# Designing an antibody Fv against a DUF1653 protein

The target is a DUF1653 domain-containing protein from unclassified Planctomycetota, possibly just one domain of it: MNDIPIKVRAYSGYRAEERPMGFLLGDREYRVKEVLRSTHEERGGKRVRSFRVLTEEKEVYSLYYAEEEDQWYLETAF

Starting Fv: VH: QVKLVESGGGVVQPGRSLRLSCEASGFTFDDYWDHWVRQAPGKGLEWVAVIRGKTGTIYYADSVKGRFTISRDNSKNTVFMQMDSLRAEDTAVYYCHRVYGSNDKLFSYWGQGTLVTVSS VL: DIQMTQSPSTLSASVGDRVTITCRASQFIFNYLAWYQQKPGKAPKLLIYKASKLSSGVPSRFSGSGSETHFTLTISSLQPDDVATYYCQEALVYPLTFGQGTKVEIK

Predicted starting complex, target first:
Amino acid sequence: MNDIPIKVRAYSGYRAEERPMGFLLGDREYRVKEVLRSTHEERGGKRVRSFRVLTEEKEVYSLYYAEEEDQWYLETAF
Amino acid sequence: QVKLVESGGGVVQPGRSLRLSCEASGFTFDDYWDHWVRQAPGKGLEWVAVIRGKTGTIYYADSVKGRFTISRDNSKNTVFMQMDSLRAEDTAVYYCHRVYGSNDKLFSYWGQGTLVTVSS
Amino acid sequence: DIQMTQSPSTLSASVGDRVTITCRASQFIFNYLAWYQQKPGKAPKLLIYKASKLSSGVPSRFSGSGSETHFTLTISSLQPDDVATYYCQEALVYPLTFGQGTKVEIK
Repeated sequence: MNDIPIKVRAYSGYRAEERPMGFLLGDREYRVKEVLRSTHEERGGKRVRSFRVLTEEKEVYSLYYAEEEDQWYLETAF
Repeated sequence: QVKLVESGGGVVQPGRSLRLSCEASGFTFDDYWDHWVRQAPGKGLEWVAVIRGKTGTIYYADSVKGRFTISRDNSKNTVFMQMDSLRAEDTAVYYCHRVYGSNDKLFSYWGQGTLVTVSS
Repeated sequence: DIQMTQSPSTLSASVGDRVTITCRASQFIFNYLAWYQQKPGKAPKLLIYKASKLSSGVPSRFSGSGSETHFTLTISSLQPDDVATYYCQEALVYPLTFGQGTKVEIK
């Protein structure tokens, strides 16, 4: 099963730490209300920044940024 | 012919540990998503943990975080679950569930399960 | 966590009847929904994935439909071999959550 490439509007403050502010999934645009959890991880030797987000619609999603690919993904399960 | 066989279940007192194994045979790929799913006697299914594909990314149910550890030894074609600090509510049949494929074609394989009983 | 609510909890029908089981998610899960069949004393078996795709070897009388938050599993003509408990599971966001199950009985 493949995770879904997405476009993310992210904020990068003085510390260069990106955090997602919104994302597009299909035709739907979501705004991030709150980042519930964020972690720096290594997956198969590649650096990943993972985010569990609560949207303004009060829905929960898992997003990650694959640093070497410079690409955001919606993580799917199964 | 593919097969998953769980082992390592048994009867233990609360606070003790068990290690479950899921031995895989007949599989030819290396990009599997391996889950543990449990079922308490007379109850429904509960997802417990996954180790994902080549990267080995791991997730746990909240009820087992910090107590259970999923791992995989590809040289032995075996998935493990170390269960520490066992509680009565962990009593269940534990199934390994292996998933492979894509959005177009998905393969799902289950073992027969191994019973874990945690009681005084 | 996403909660999955199945209905009914128990369903009794005659051979040949059309049977419908529903599953509702507490948030949008798009079509990331699976259905499983479990017979007594046996491991579960995947029937449907991605809400509507039939798993290999599953009889064509089984079908799945729905998207977003409302999903159905349909057995077009109930057979004795279909006596089992059926579970839905969301497949989008960890932890993966099962519905509570629907037991299907004959008569």

The site includes the target's two ends (M1, D3, I4 and E75 to F78) and strand residues such as L25, R43 and E59 to Y61. Binder residues carry H: (heavy) or L: (light), target residues have no prefix, and numbering is sequential along each chain. All structures and outcomes are computed, and none comes from an experiment.

## 1. L:V93->I

Does L:V93->I strengthen or weaken the complex?

Prediction: It strengthens it.

This CDR-L3 position keeps its contact with V60 and now also reaches Y61, so the extra carbon probably improves hydrophobic packing. The substitution is carried forward.

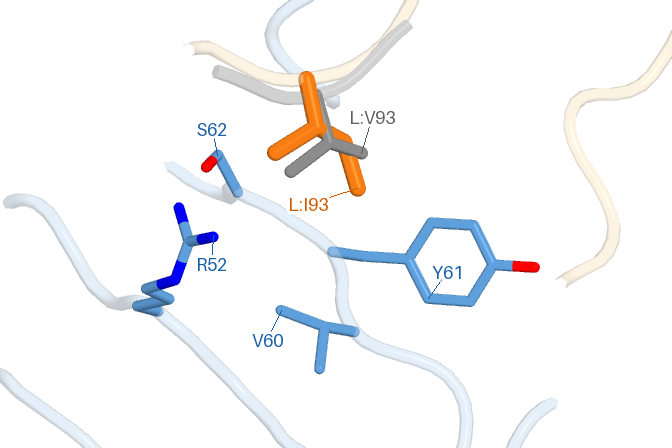
L:V93->I beside target V60 and Y61, with the old side chain gray, the new one orange and target residues blue. Throughout, dashed lines are the polar contacts of just the one model drawn; some don't hold up in repeat predictions, and the text doesn't count them.

## 2. L:Q27->N/L:F28->Y/L:Y94->E

Is it true that L:Q27->N/L:F28->Y/L:Y94->E would impair recognition?

Prediction: True, and severely.

Beforehand, L:Q27 hydrogen-bonds to the V60 backbone, the L:F28 backbone bonds to E59, and L:Y94 rests on A77. The candidate cannot be placed reliably, so contacts cannot explain the loss.

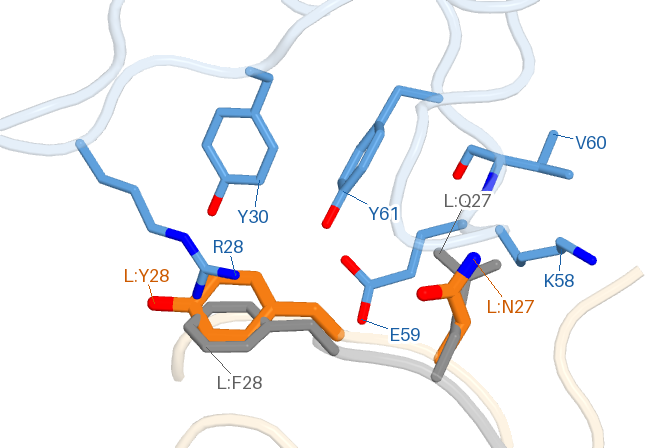
L:Q27->N/L:F28->Y, overlaid on the earlier pose, near target R28, E59 and V60.

## 3. H:W33->Y/H:T55->G/L:L96->E

Does H:W33->Y/H:T55->G/L:L96->E give the target a stronger partner than the best design so far?

Prediction: No, a much weaker one.

H:W33 originally lies against M1 and F78, H:T55 against R43 and G44, and L:L96 against A77 and F78. No dependable pose emerges; smaller side chains and a charge in hydrophobic surroundings are possible causes.

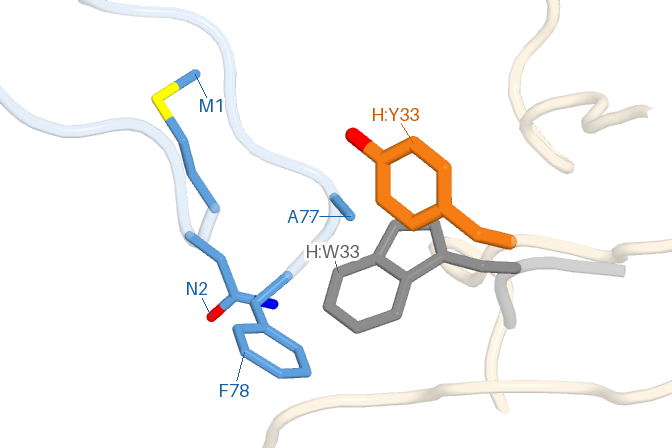
H:W33->Y near target M1, A77 and F78.

## 4. H:N103->D/L:F30->I/L:A91->S

Is H:N103->D/L:F30->I/L:A91->S likely to gain or lose affinity?

Prediction: Likely to gain.

L:S91 adds a hydrogen bond to the F78 backbone, L:I30 keeps L25 but leaves Y61, and H:D103 grazes N2. H:R52 loses its salt bridges to D3 and E75. No single substitution can be credited, and all three are carried forward.

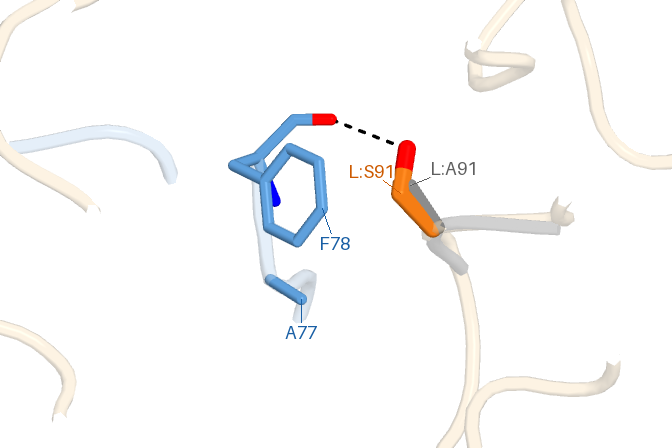
L:A91->S beside target A77 and F78.

## 5. H:T57->S/H:G101->L/L:L92->R

Compared with the best design so far, does H:T57->S/H:G101->L/L:L92->R improve binding?

Prediction: No, binding declines.

H:S57 gains a hydrogen bond to R43, H:L101 meets N2, and L:R92 bonds to the V60 backbone. However, L:92 gives up T76 and L:S91 loses a backbone bond with F78, which may outweigh the gains.

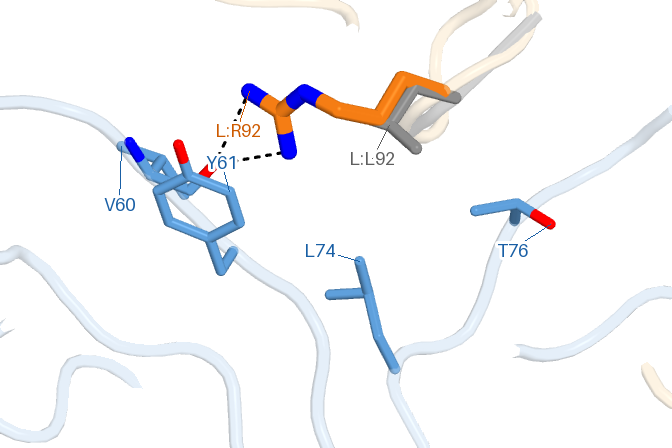
L:L92->R near target V60, Y61 and T76.

## 6. H:G56->N

Can I order H:G56->N without losing binding?

Prediction: Yes, binding should hold steady.

Neither residue at this CDR-H2 position makes lasting contact with the target, which probably explains the tolerance. The substitution is not kept.

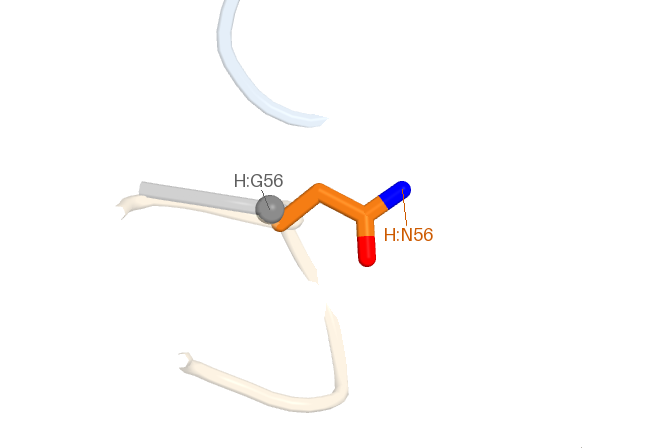
H:G56->N, with no target residue close enough to draw.

## 7. H:R52->Y/L:Q27->D/L:S91->R

Is it true that H:R52->Y/L:Q27->D/L:S91->R would impair recognition?

Prediction: True, by a wide margin.

Beforehand, H:R52 brushes D3, L:Q27 lies on E59 and V60, and L:S91 fits against F78. The new pose is uncertain, but aspartate might repel E59 and arginine might crowd F78.

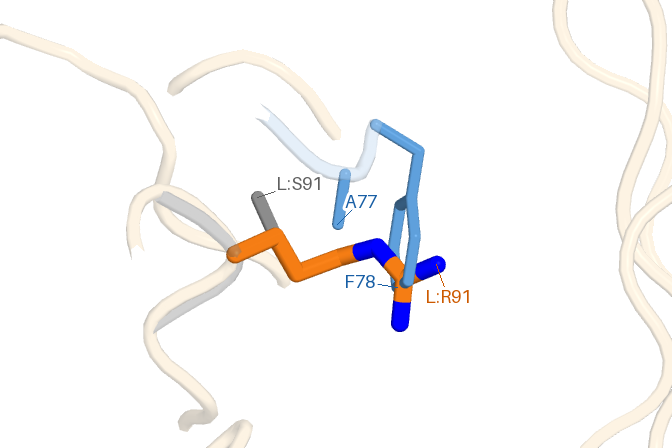
L:S91->R, overlaid on the earlier pose, beside target A77 and F78.

## 8. H:H35->L/H:S102->H/L:F28->R

Does H:H35->L/H:S102->H/L:F28->R strengthen or weaken the complex?

Prediction: It strengthens it.

In CDR-L1, L:R28 trades packing on L25 and R28 for packing on Y30 and E59, plus salt bridges to E57 and E59. These plausibly outweigh repulsion from the target's own R28. H:L35 sits against F78, which histidine only skimmed, while H:H102 makes no stable contact. H:W33 also gains A77 and F78, and H:R52 regains D3. All three substitutions are carried forward, their separate shares unknown.

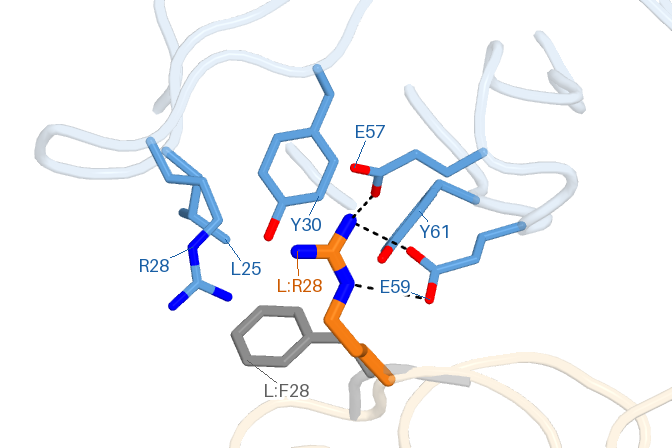
L:F28->R among target R28, Y30, E57 and E59.

## 9. L:Y32->E

Does L:Y32->E give the target a stronger partner?

Prediction: No, a weaker one.

This CDR-L1 tyrosine spans I4 and T76, whereas glutamate reaches only T76. L:S91 also loses a hydrogen bond to F78. A broad ring probably suits hydrophobic I4 better than a carboxylate does.

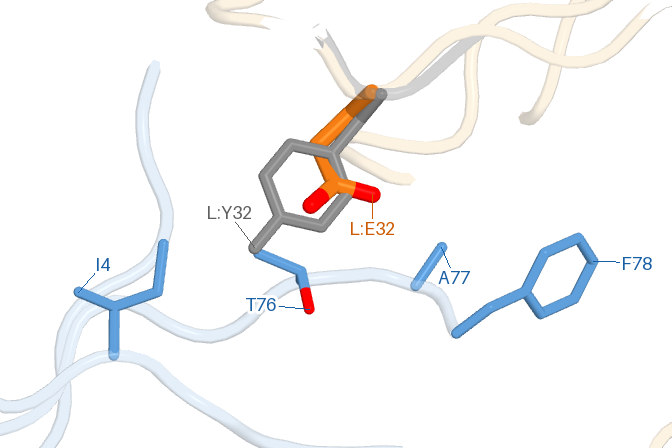
L:Y32->E near target I4 and T76.

## 10. H:L35->Q/H:R52->S/L:R28->G

Is H:L35->Q/H:R52->S/L:R28->G likely to gain or lose affinity?

Prediction: Likely to lose a great deal.

Removing both arginines eliminates salt bridges from H:52 to D3 and E75, and from L:28 to E57 and E59. Polar H:Q35 hardly reaches F78. Any of these losses could contribute.

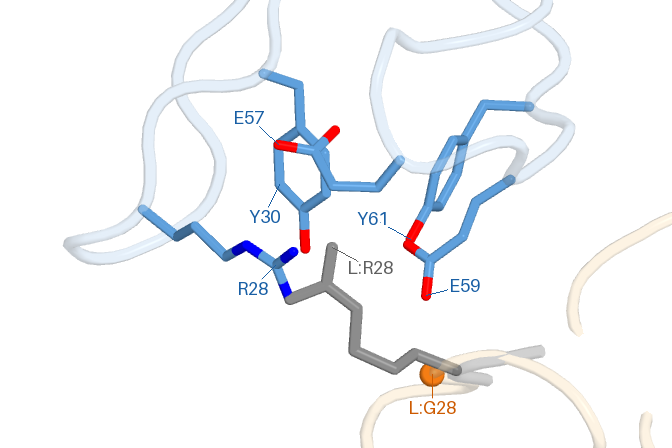
L:R28->G near target Y30, E57 and E59.

## 11. H:R52->F/H:T55->V/H:Y59->L

Does H:R52->F/H:T55->V/H:Y59->L bind better than the best design so far?

Prediction: No, binding declines sharply.

H:F52 cannot form arginine's salt bridges, H:L59 loses tyrosine's hydrogen bonds to R43 and E75, and H:V55 keeps only G44. Hydrophobic side chains in CDR-H2 seem poorly matched to this charged patch.

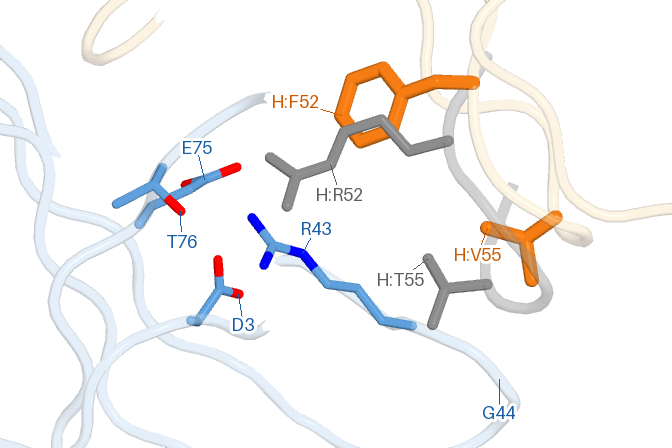
H:R52->F/H:T55->V near target D3, R43, G44 and E75.

## 12. H:R52->Y/H:G101->S/L:Y94->G

Can I order H:R52->Y/H:G101->S/L:Y94->G without losing binding?

Prediction: No, binding likely drops.

H:Y52 rests on A77 instead of pairing with D3 and E75. H:S101 only grazes N2, and L:G94 retains the backbone bond to target R52. The missing salt bridges are a plausible cause, though packing on M1 and F78 also thins.

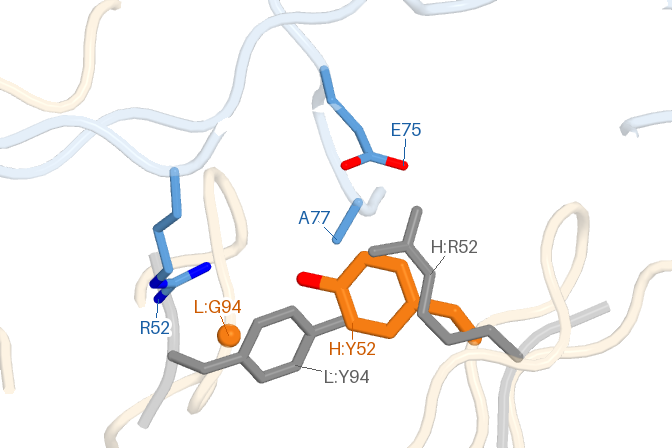
H:R52->Y/L:Y94->G near target R52, E75 and A77, with the old binder overlaid on the new pose.

## 13. L:S91->A/L:L92->I/L:Y94->F

Does L:S91->A/L:L92->I/L:Y94->F strengthen or weaken the complex?

Prediction: It weakens it.

L:A91 lacks serine's hydrogen bond to F78, L:I92 keeps Y61 but loses T76, and L:F94 gains A77. H:W33 and H:L35 both lose F78, suggesting a poorer fit around the target's tail.

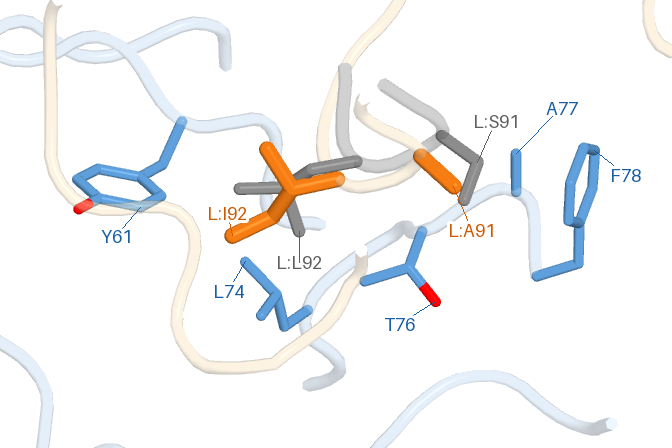
L:S91->A/L:L92->I near target Y61, T76 and F78.

## 14. L:R28->G/L:Y32->I/L:S91->A

Is it true that L:R28->G/L:Y32->I/L:S91->A would impair recognition?

Prediction: True, and greatly.

L:G28 keeps its backbone bond to E59 but forfeits both salt bridges and the Y30 contact. L:I32 misses I4, and L:A91 drops a hydrogen bond to F78. Like glutamate earlier, isoleucine apparently lacks tyrosine's reach.

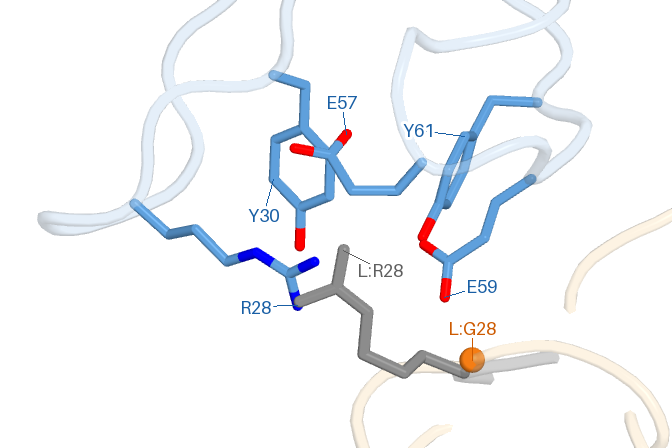
L:R28->G beside target Y30, E57 and E59.

## 15. H:G56->N

Does H:G56->N, now made in a different background, give the target a stronger partner?

Prediction: No, an equivalent one.

The position again stays clear of the target. Elsewhere, H:R52 loses E75 and T76 while CDR-L3 gains packing on A77 and F78, changes that may offset each other. Glycine stays.

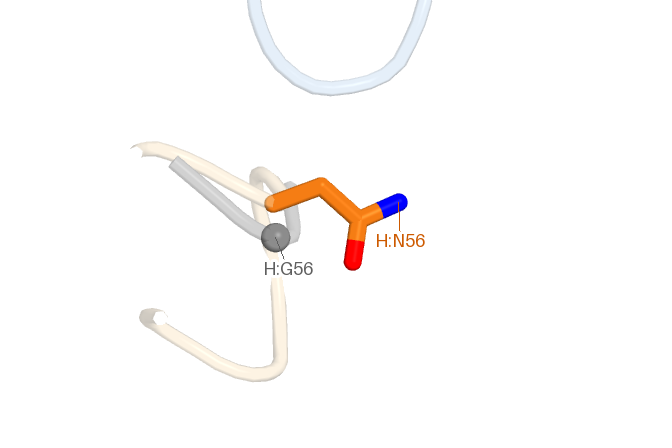
H:G56->N, with no target residue within drawing range.

## 16. L:S91->A

Is L:S91->A alone likely to gain or lose affinity?

Prediction: Likely neither; affinity probably holds.

Alanine loses the hydroxyl's bond to F78 but still packs there and keeps its backbone bond with A77. The hydroxyl thus seems dispensable here, which points to the other substitutions in candidates 13 and 14. Serine stays.

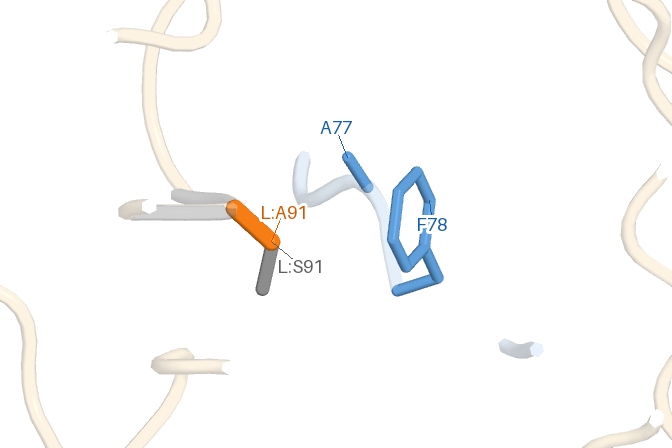
L:S91->A beside target A77 and F78.

## 17. H:G101->I/H:L106->F/L:Y94->L

Compared with the best design so far, does H:G101->I/H:L106->F/L:Y94->L improve binding?

Prediction: No, binding declines.

H:I101 gains N2 and F78, and L:L94 gains A77. Yet H:F106 keeps only F78, and M1 also loses H:W33 and H:V99. Added bulk in CDR-H3 may displace the target's N-terminus.

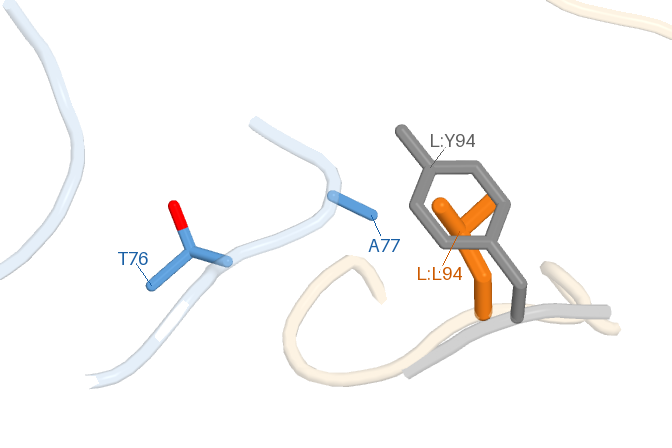
L:Y94->L near target T76 and A77.

## 18. H:L35->Y/H:V99->A/L:Y32->Q

Can I order H:L35->Y/H:V99->A/L:Y32->Q without losing binding?

Prediction: No, binding likely drops.

H:Y35 adds a hydrogen bond to the A77 backbone, but H:A99 loses M1 and scarcely meets F78, and L:Q32 loses I4. The new bond apparently cannot repay the lost packing.

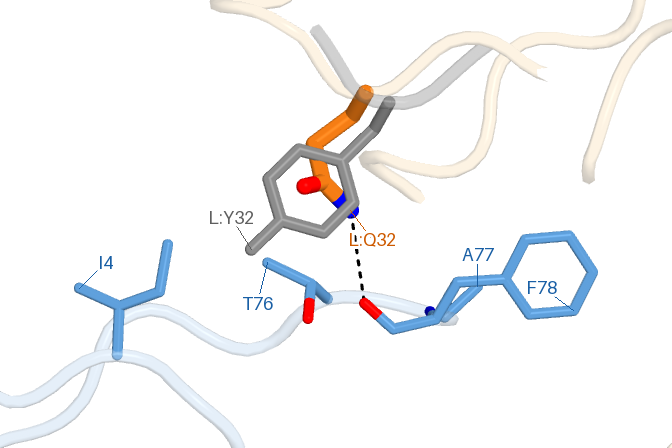
L:Y32->Q near target I4 and T76.

## What this target wants

The best design overall is candidate 8, predicted to bind far better than the start, with a confidently modelled interface. It carries H:H35->L/H:S102->H/H:N103->D/L:F28->R/L:F30->I/L:A91->S/L:V93->I.

Final Fv: VH: QVKLVESGGGVVQPGRSLRLSCEASGFTFDDYWDLWVRQAPGKGLEWVAVIRGKTGTIYYADSVKGRFTISRDNSKNTVFMQMDSLRAEDTAVYYCHRVYGHDDKLFSYWGQGTLVTVSS VL: DIQMTQSPSTLSASVGDRVTITCRASQRIINYLAWYQQKPGKAPKLLIYKASKLSSGVPSRFSGSGSETHFTLTISSLQPDDVATYYCQESLIYPLTFGQGTKVEIK

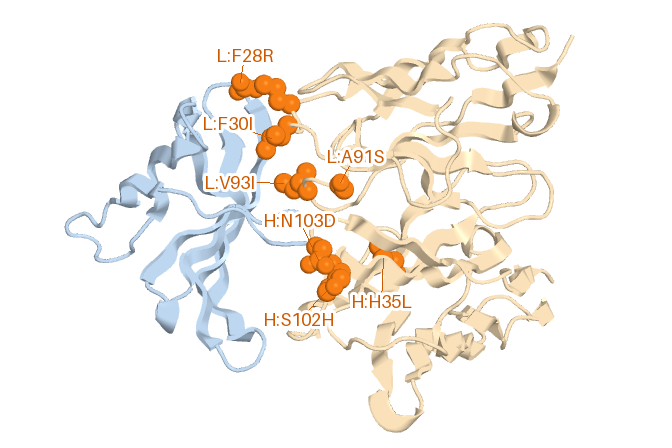
The final complex, with the target pale blue, the binder pale orange and side chains that differ from the start as orange spheres.

The predictions favor a hydrophobic cradle for M1, A77 and F78, built from H:W33, H:L35, H:V99, H:L106 and L:L96. They also favor arginines facing the two acidic patches, H:R52 at D3 and E75 and L:R28 at E57 and E59, with H:Y59 hydrogen-bonding to R43 and E75. These preferences are inferred from grouped substitutions.

Single substitutions give clearer support for isoleucine at L:93, reaching Y61, and tyrosine at L:32, spanning I4 and T76. Serine or alanine serves at L:91, and H:56 tolerates asparagine.

The predictions disfavor removing either arginine, making CDR-H2 hydrophobic, replacing the L:32 ring, and crowding or hollowing out the cradle. An added hydrogen bond is a doubtful bargain when it costs existing packing.